Designing an antibody against a Neoehrlichia frataxin-like domain

How does an antibody grip a surface that mixes greasy and polar chemistry? This site on a frataxin-like domain protein from Neoehrlichia sets exposed hydrophobic side chains among charges, hydroxyls and backbone groups, so covering the former risks leaving the latter without partners. Every structure and outcome here is predicted, and none rests on a binding measurement.

The target: MVKSLSISQFQNLACESLNSLLFLIENADYNNVLECDSYEGLIKIASEKNEYVISKHDFSMQIWVSSPLSGSVRFSYDSDLKIWCNEAGCNLVEFIKKEMHLLFNIVI

The starting antibody Fv: VH: EVQLVQSGAEVKKPGSSVKVSCKASGYDITDSLMHWVRQAPGQSLEWIGYIQPDNGKTDYNQKFKNRATLTVDNPTNTAYMELSSLRSEDTAFYYCVNAQNGNSYWGQGTLVTVSS VL: DIQLTQSPSTLSASVGDRVTITCRASESTILRALIDYTWFQQKPGKAPKLLMYAADELQSGVPSRFSGSGSGTEFTLTISSLQPDDFATYYCQQLLGNRSSFGQGTKVEVK

A model of the two together, with the target as the first chain:
């Protein structure tokens, strides 16, 4: 059995991943159509009609996404691949890239 | 296997303090959060607070913030909950709870009775 | 802090009945989609046992007759066909960040 992340390892990875994701979104938003807010372990991304909330969830050691397109989507860290994956096998970054493109015509 | 073994029952007078221990086995307490929950006989569960043992971070239910103290002794793999200025309404079972990876592991409970 | 109200407080049922317990959160916040809703079962003299978390995730070893659903401020626990082992008190819990609170409990009794 692969040893689980410690709570501290999870918190660091999750916060790093959220900060990196926010940076990618903000840099790709050339038309300034999004309003982004950041807190420890949580980011909010909003437009006039749509809002994303993306947060770490310490109990399950997951990243939780509230999406206006997909609803609640949850990602676990794969230590071998070093990526956040959901149950469908989709990577967090690719999931967000697809939805930013679909909703906002933002290309990351 | 994860196990949490708590100290034995205590009988206390009003105004005194109690310190309940929770010794973990089967895992290192620095890997996860430790919560404390109490339940008065015949009543609902009440969250007291949590501690993150690897960095000492705590957060408390506001009701207990000035009376409860959560600590750890990492070398002995043991968590502690201290409650001061005891009153009769503090009579309850006190539980330590390890929460990790979608699982919840409970100690056996410690009955603290506060009576004059 | 978020307050949880369970209904009913007491429920009389027979073996084979479909049982539904509801938990309603007081908080109507933008963060409500991130609230982790859990259910515990407790029998007399024992510590609570986790049944479900994340509103609809069944804990390992819990029978499939238990299910959960809900979103926003209301979520439910359903027992599709009550068994003798299911007579117990049930508590909902919410977790937001690492802060928590519990509902007042629902006792499921023999009719």

Numbering runs sequentially along each chain, and antibody residues are marked heavy or light. Each design is compared with its parent, the best so far.

1. Heavy Ala99 and light Leu95 both rest against the target's Phe59. Does heavy p.Ala99Arg/light p.Leu95Lys make the antibody stick better? No, predicted binding is far worse. No reliable binding arrangement emerges, perhaps because two long, charged side chains make poor company for a phenyl ring.

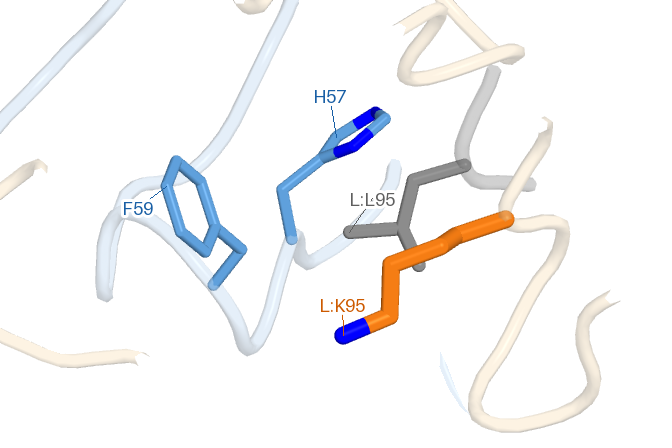
Light p.Leu95Lys near target His57 and Phe59, with close-ups showing old side chains gray, new ones orange and target residues blue. In every panel, a dashed line is a polar contact in that particular model; the text counts only contacts that most of the models share.

2. Heavy Gly102 hydrogen-bonds to the target's Phe59, backbone to backbone, while light Asp36 bonds to its His57 and touches Trp64. Does heavy p.Gly102Asp/light p.Asp36Leu render the antibody less effective? Yes, it is predicted to bind less well. The aspartate bonds to target Ser60 and the leucine meets Phe59 and Trp64, but both original hydrogen bonds vanish, probably a poor trade.

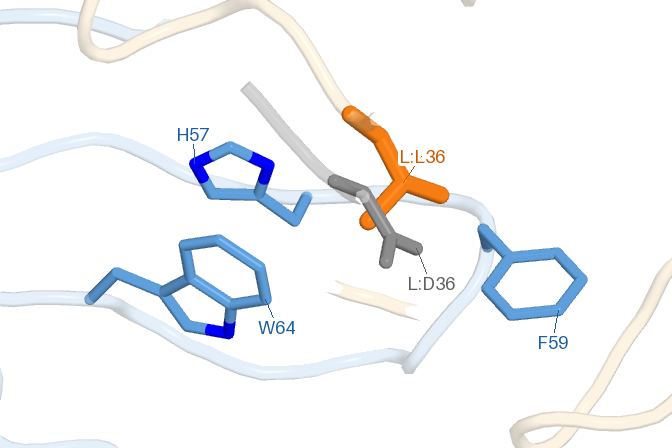
Light p.Asp36Leu with target His57, Phe59 and Trp64.

3. Heavy Asn101 bonds to the target's Ser4 and Phe59 backbone; light Ala54 meets its Trp64 and Arg74. Does heavy p.Asn101Leu/light p.Ala54Glu make the association less stable? Yes, the modelled complex is less stable. The glutamate gains a salt bridge with Arg74, but the Ser4 bond goes, as does heavy Gly102's bond to Phe59. Leucine may disturb that loop.

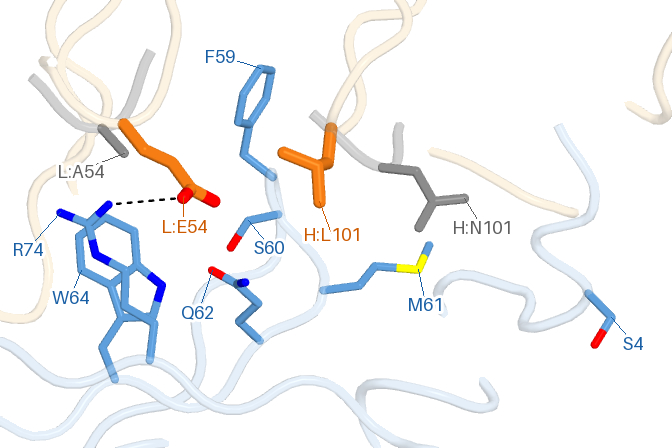
Heavy p.Asn101Leu/light p.Ala54Glu with target Ser4, Phe59, Trp64 and Arg74.

4. Heavy Gln100 grazes the target's Phe59, and light Gly97 makes no lasting contact. Is heavy p.Gln100Tyr/light p.Gly97Leu a better binder than the parent? Yes, it is predicted to be, and it becomes the parent. The tyrosine hydrogen-bonds to the backbone of target Leu5, while the leucine brushes Ser55. Light Leu34 gains a backbone bond to target His57 as light Asp36 lets go. Longer reach may help, though neither edit can claim the credit alone.

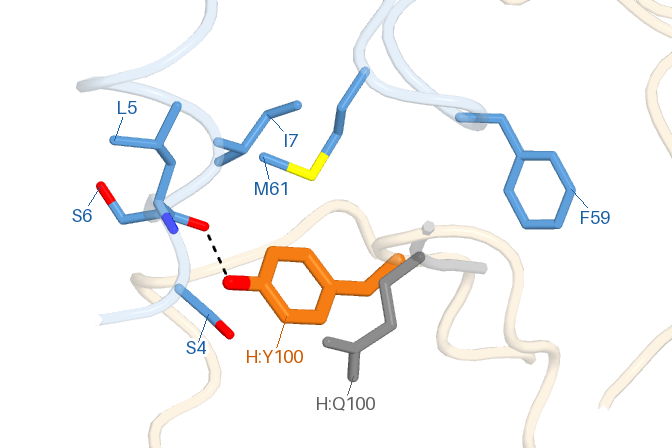
Heavy p.Gln100Tyr with target Leu5, Ser6, Ile7 and Phe59.

5. Heavy Leu33 lies against the target's Ile7, and heavy Asp54 bonds to its Ser8. Does heavy p.Leu33Thr/p.Asp54Tyr improve the grip? No, computed binding is much worse. The complex has no dependable geometry. Threonine offers less greasy surface and tyrosine is much bulkier than aspartate, so either could spoil the fit against this helix.

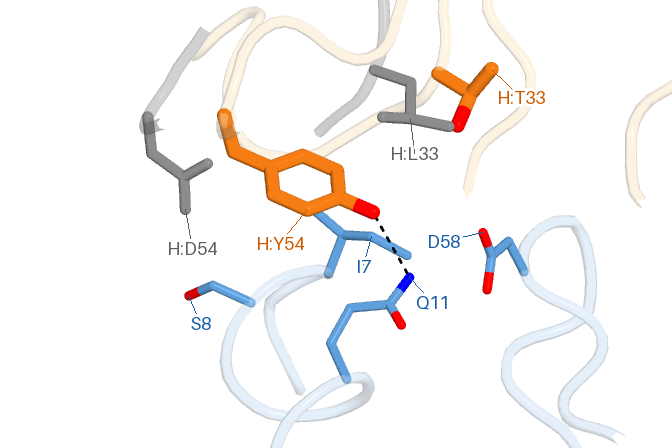
Heavy p.Leu33Thr/p.Asp54Tyr with target Ile7, Ser8 and Gln11.

6. Heavy Ser32 skims the target's Ile7, and heavy Gly102 holds its Phe59 backbone. Is heavy p.Ser32Glu/p.Gly102Ser less effective at binding? Yes, far less, by prediction. Both new side chains make only glancing contact, and heavy residues 101 and 102 lose their bonds to Phe59. The loop may need a shape that glycine adopts most easily.

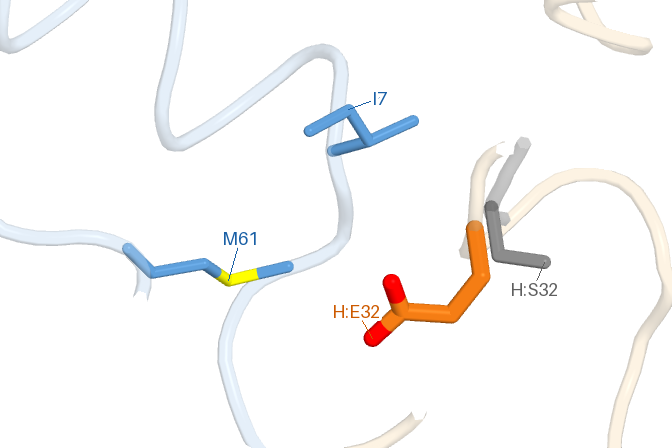
Heavy p.Ser32Glu with target Ile7 and Met61.

7. Light Leu34 covers the target's Val53, Ser55 and Trp64 and bonds through its backbone to His57; light Ile35 just reaches Trp64. Does light p.Leu34Val/p.Ile35Asp destabilize the complex? Yes, predicted stability falls. Valine merely brushes the target's strand, the aspartate gains nothing, and light Ile30 loses target Glu51 and Val53. Valine is probably too short to fill leucine's place.

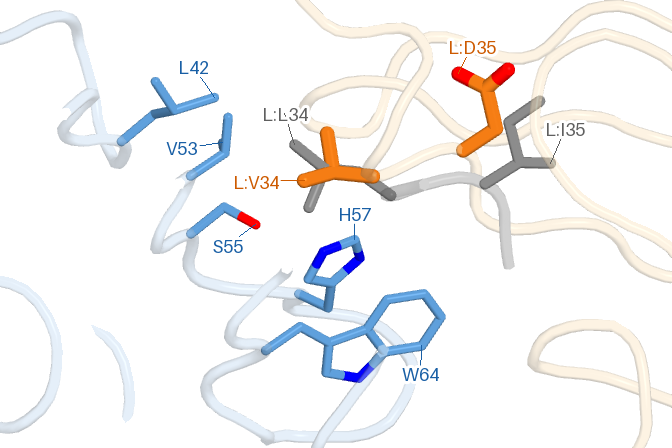
Light p.Leu34Val/p.Ile35Asp with target Val53, Ser55, His57 and Trp64.

8. Heavy Tyr100 bonds to the backbone of the target's Leu5, and light Ile35 grazes its Trp64. Does heavy p.Tyr100Lys/light p.Ile35Asn outperform the parent? No, it is a much poorer binder in the model. Lysine lies against target Met61 without the Leu5 bond, and asparagine only skims Trp64 and Arg74. A flexible chain seems a weak substitute for a rigid, hydroxyl-bearing ring.

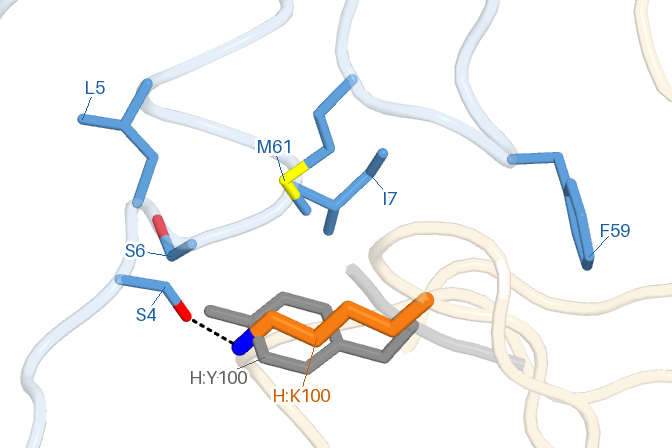
Heavy p.Tyr100Lys with target Leu5, Ile7 and Met61.

9. Light Leu34 and light Asp36 both touch the target's Trp64, with the leucine also covering Val53 and Ser55. Does light p.Leu34Gln/p.Asp36Lys hold on more tightly? No, expected binding drops sharply. No trustworthy placement is found. Polarity replacing a hydrophobic contact could be responsible, as could a positive charge near target His57 and Arg74.

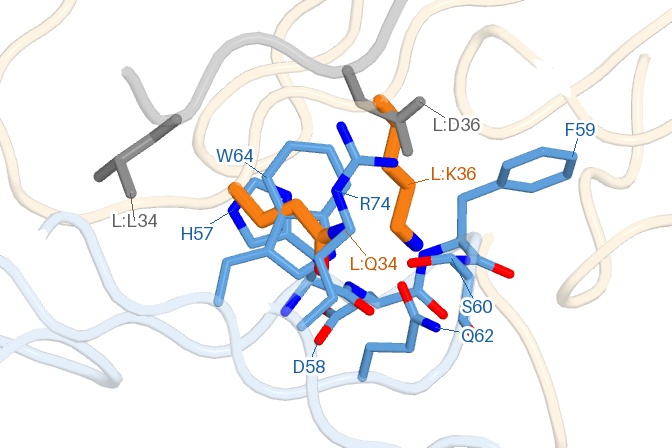
Light p.Leu34Gln/p.Asp36Lys laid onto the parent's pose, with target His57, Trp64 and Arg74.

10. Heavy Leu33 contacts the target's Ile7, and heavy Tyr100 its Leu5 backbone. Does heavy p.Leu33Pro/p.Tyr100Lys make binding less effective? Yes, the predicted loss is large. Again the model cannot place the antibody with confidence. Both edits remove side chains facing the target's N-terminal stretch, and proline may also distort its own loop.

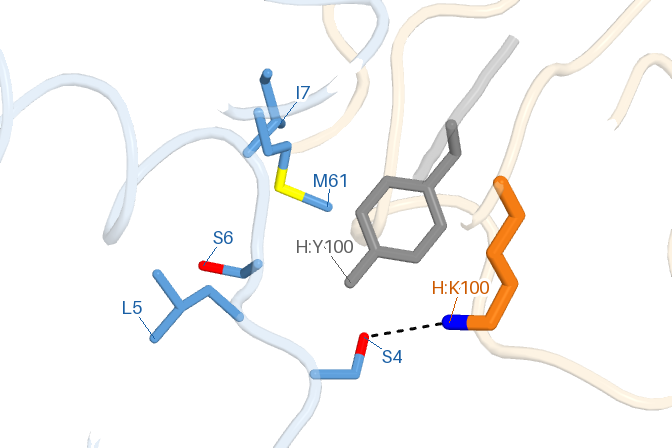
Heavy p.Tyr100Lys with target Leu5, Ser6 and Ile7.

11. Heavy Ala99 touches the target's Phe59, while heavy Asn101 bonds to that residue's backbone and touches Met61. Does heavy p.Ala99His/p.Asn101Gly loosen the association? No, it is predicted to be more stable, and both edits carry forward. Histidine sits against Phe59, and glycine keeps the backbone bond. Heavy Tyr100 adds a bond to the target's Ser6 backbone and contacts with Ile7 and Asp58, suggesting that the pair lets the loop settle more closely.

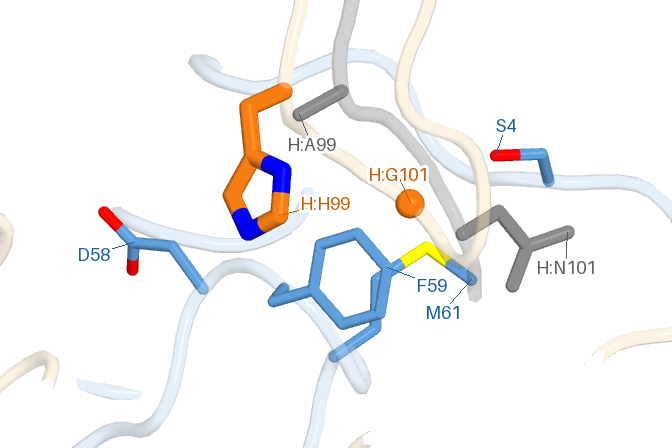
Heavy p.Ala99His/p.Asn101Gly with target Asp58, Phe59 and Met61.

12. Heavy Ser32 and light Asp56 lie at the fringe, brushing the target's Ile7 and Arg74 respectively. Is heavy p.Ser32Phe/light p.Asp56Ala the better binder? No, it is computed to be poorer. Phenylalanine still only brushes Ile7, and alanine makes no lasting contact. These slender contacts explain little, though attraction to Arg74 may be missed.

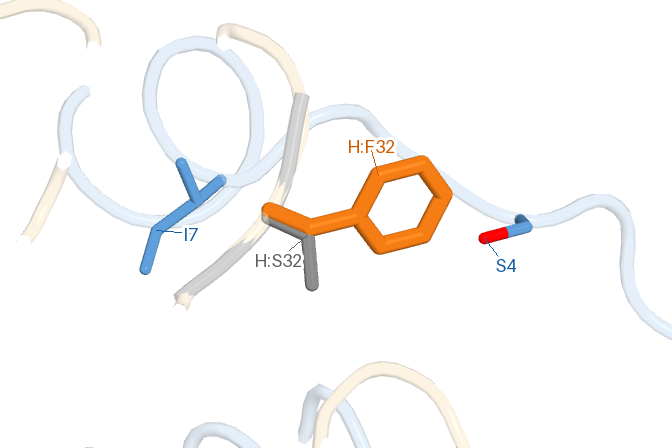
Heavy p.Ser32Phe with target Ser4 and Ile7.

13. Heavy Gly101 bonds to the target's Phe59 backbone; light Asp36, in this parent, bonds to its His57 and touches Trp64. Does heavy p.Gly101His/light p.Asp36Leu stick better? No, modelled binding is far worse. Histidine reaches target Ser4, Leu5 and Met61, and leucine meets Phe59 and Trp64, but both old bonds disappear. Heavy Tyr100 also loses target Ser6 and Ile7, possibly crowded out by its new neighbor.

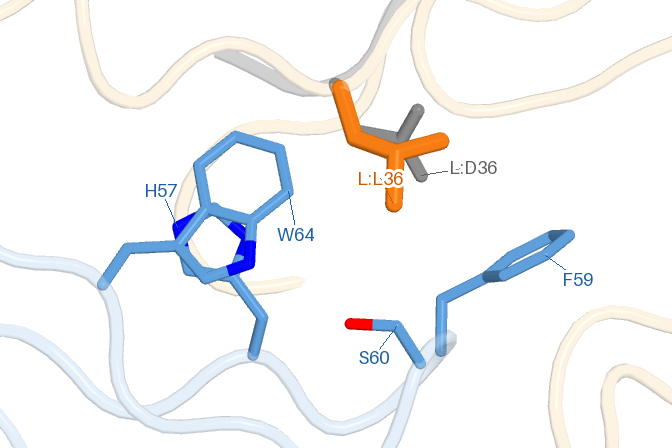
Light p.Asp36Leu with target His57, Phe59 and Trp64.

14. Heavy Thr30 grazes the target's Ile7, and light Asp36 still engages its His57 and Trp64. Does heavy p.Thr30Ala/light p.Asp36Thr reduce effectiveness? No, predicted binding improves, making this the parent. Alanine remains peripheral, while threonine keeps the His57 bond. Light Ile30 gains target Tyr39 and Leu42, although light Leu34 gives up Val53 and Trp64. A small, neutral hydrogen-bonding group may suit this aromatic neighborhood, but the edits' separate effects are unknown.

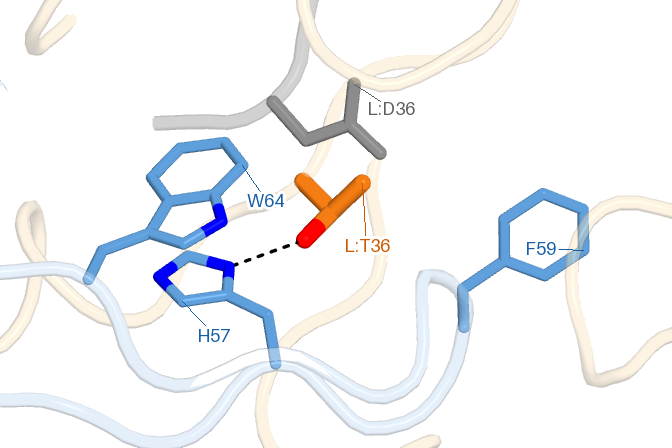
Light p.Asp36Thr with target His57, Phe59 and Trp64.

15. Heavy Asp31 touches the target's Ser6 and bonds to its Ile7 backbone; light Ala33 touches Val53 and bonds through its backbone to Ser55 and His57. Does heavy p.Asp31Thr/light p.Ala33Gln make the complex less stable? Yes, much less stable in the prediction. The Ile7 bond and Val53 contact survive, but light residue 33 loses both bonds, as does heavy Tyr100. Glutamine may be too large to sit so near the strand.

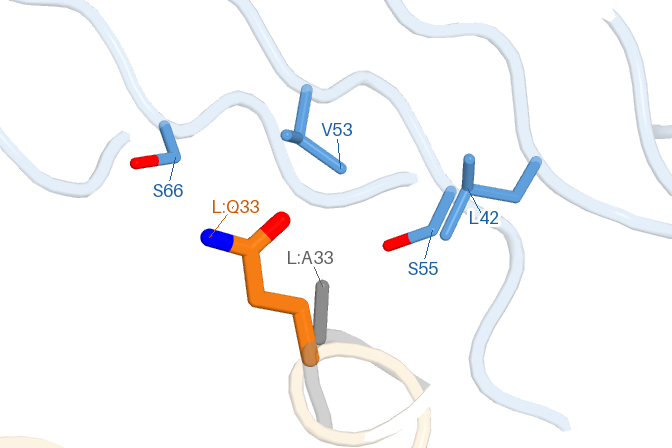
Light p.Ala33Gln with target Leu42, Val53 and Ser55.

16. Heavy Lys57 skims the target's Glu40, and light Leu97 now rests against it. Does heavy p.Lys57His/light p.Leu97Gly beat the parent? No, it is predicted to bind far more poorly. Neither replacement keeps contact, and light Leu34 loses target Gly41 and Ser55. Releasing Glu40 from both sides may unsettle this edge of the interface.

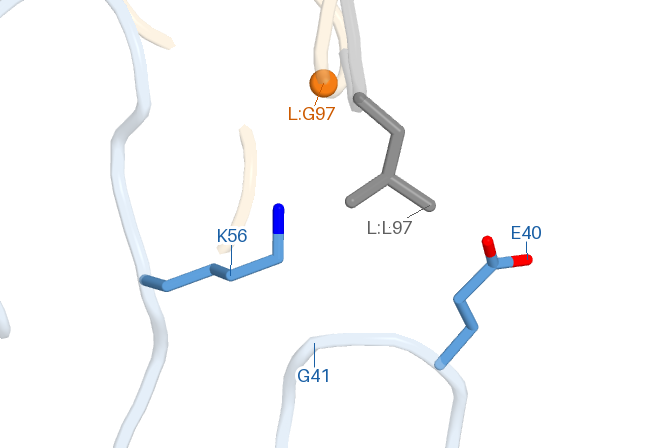
Light p.Leu97Gly with target Glu40, Gly41 and Lys56.

The best overall is design 14, predicted to bind far better than the start, with a confidently modelled interface. It carries heavy p.Thr30Ala/p.Ala99His/p.Gln100Tyr/p.Asn101Gly and light p.Asp36Thr/p.Gly97Leu.

Its sequence: VH: EVQLVQSGAEVKKPGSSVKVSCKASGYDIADSLMHWVRQAPGQSLEWIGYIQPDNGKTDYNQKFKNRATLTVDNPTNTAYMELSSLRSEDTAFYYCVNHYGGNSYWGQGTLVTVSS VL: DIQLTQSPSTLSASVGDRVTITCRASESTILRALITYTWFQQKPGKAPKLLMYAADELQSGVPSRFSGSGSGTEFTLTISSLQPDDFATYYCQQLLLNRSSFGQGTKVEVK

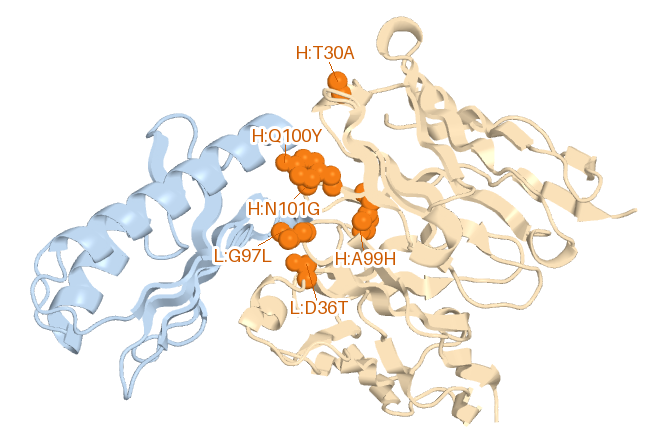
The final complex, with the target pale blue, the antibody pale orange and side chains that differ from the start as orange spheres.

What does this target want? Since edits came in pairs, each preference is an inference. Around the target's Phe59, the predictions favor histidine at heavy 99, leucine at light 95, and glycines at heavy 101 and 102 that bond to its backbone. The target's Leu5 to Ser8 stretch favors tyrosine at heavy 100, leucine at heavy 33 and aspartates at heavy 31 and 54.

Along the target's strands, the predictions favor hydrophobic light Ile30 and Leu34, a small residue at light 33, and a short polar partner for target His57, such as threonine, at light 36. At the edges, light Leu97 covers target Glu40 and light Asp56 pairs with target Arg74. The predictions disfavor long positive side chains near target Phe59, bulk at heavy 101 or 102, and trading established hydrogen bonds for extra greasy contact.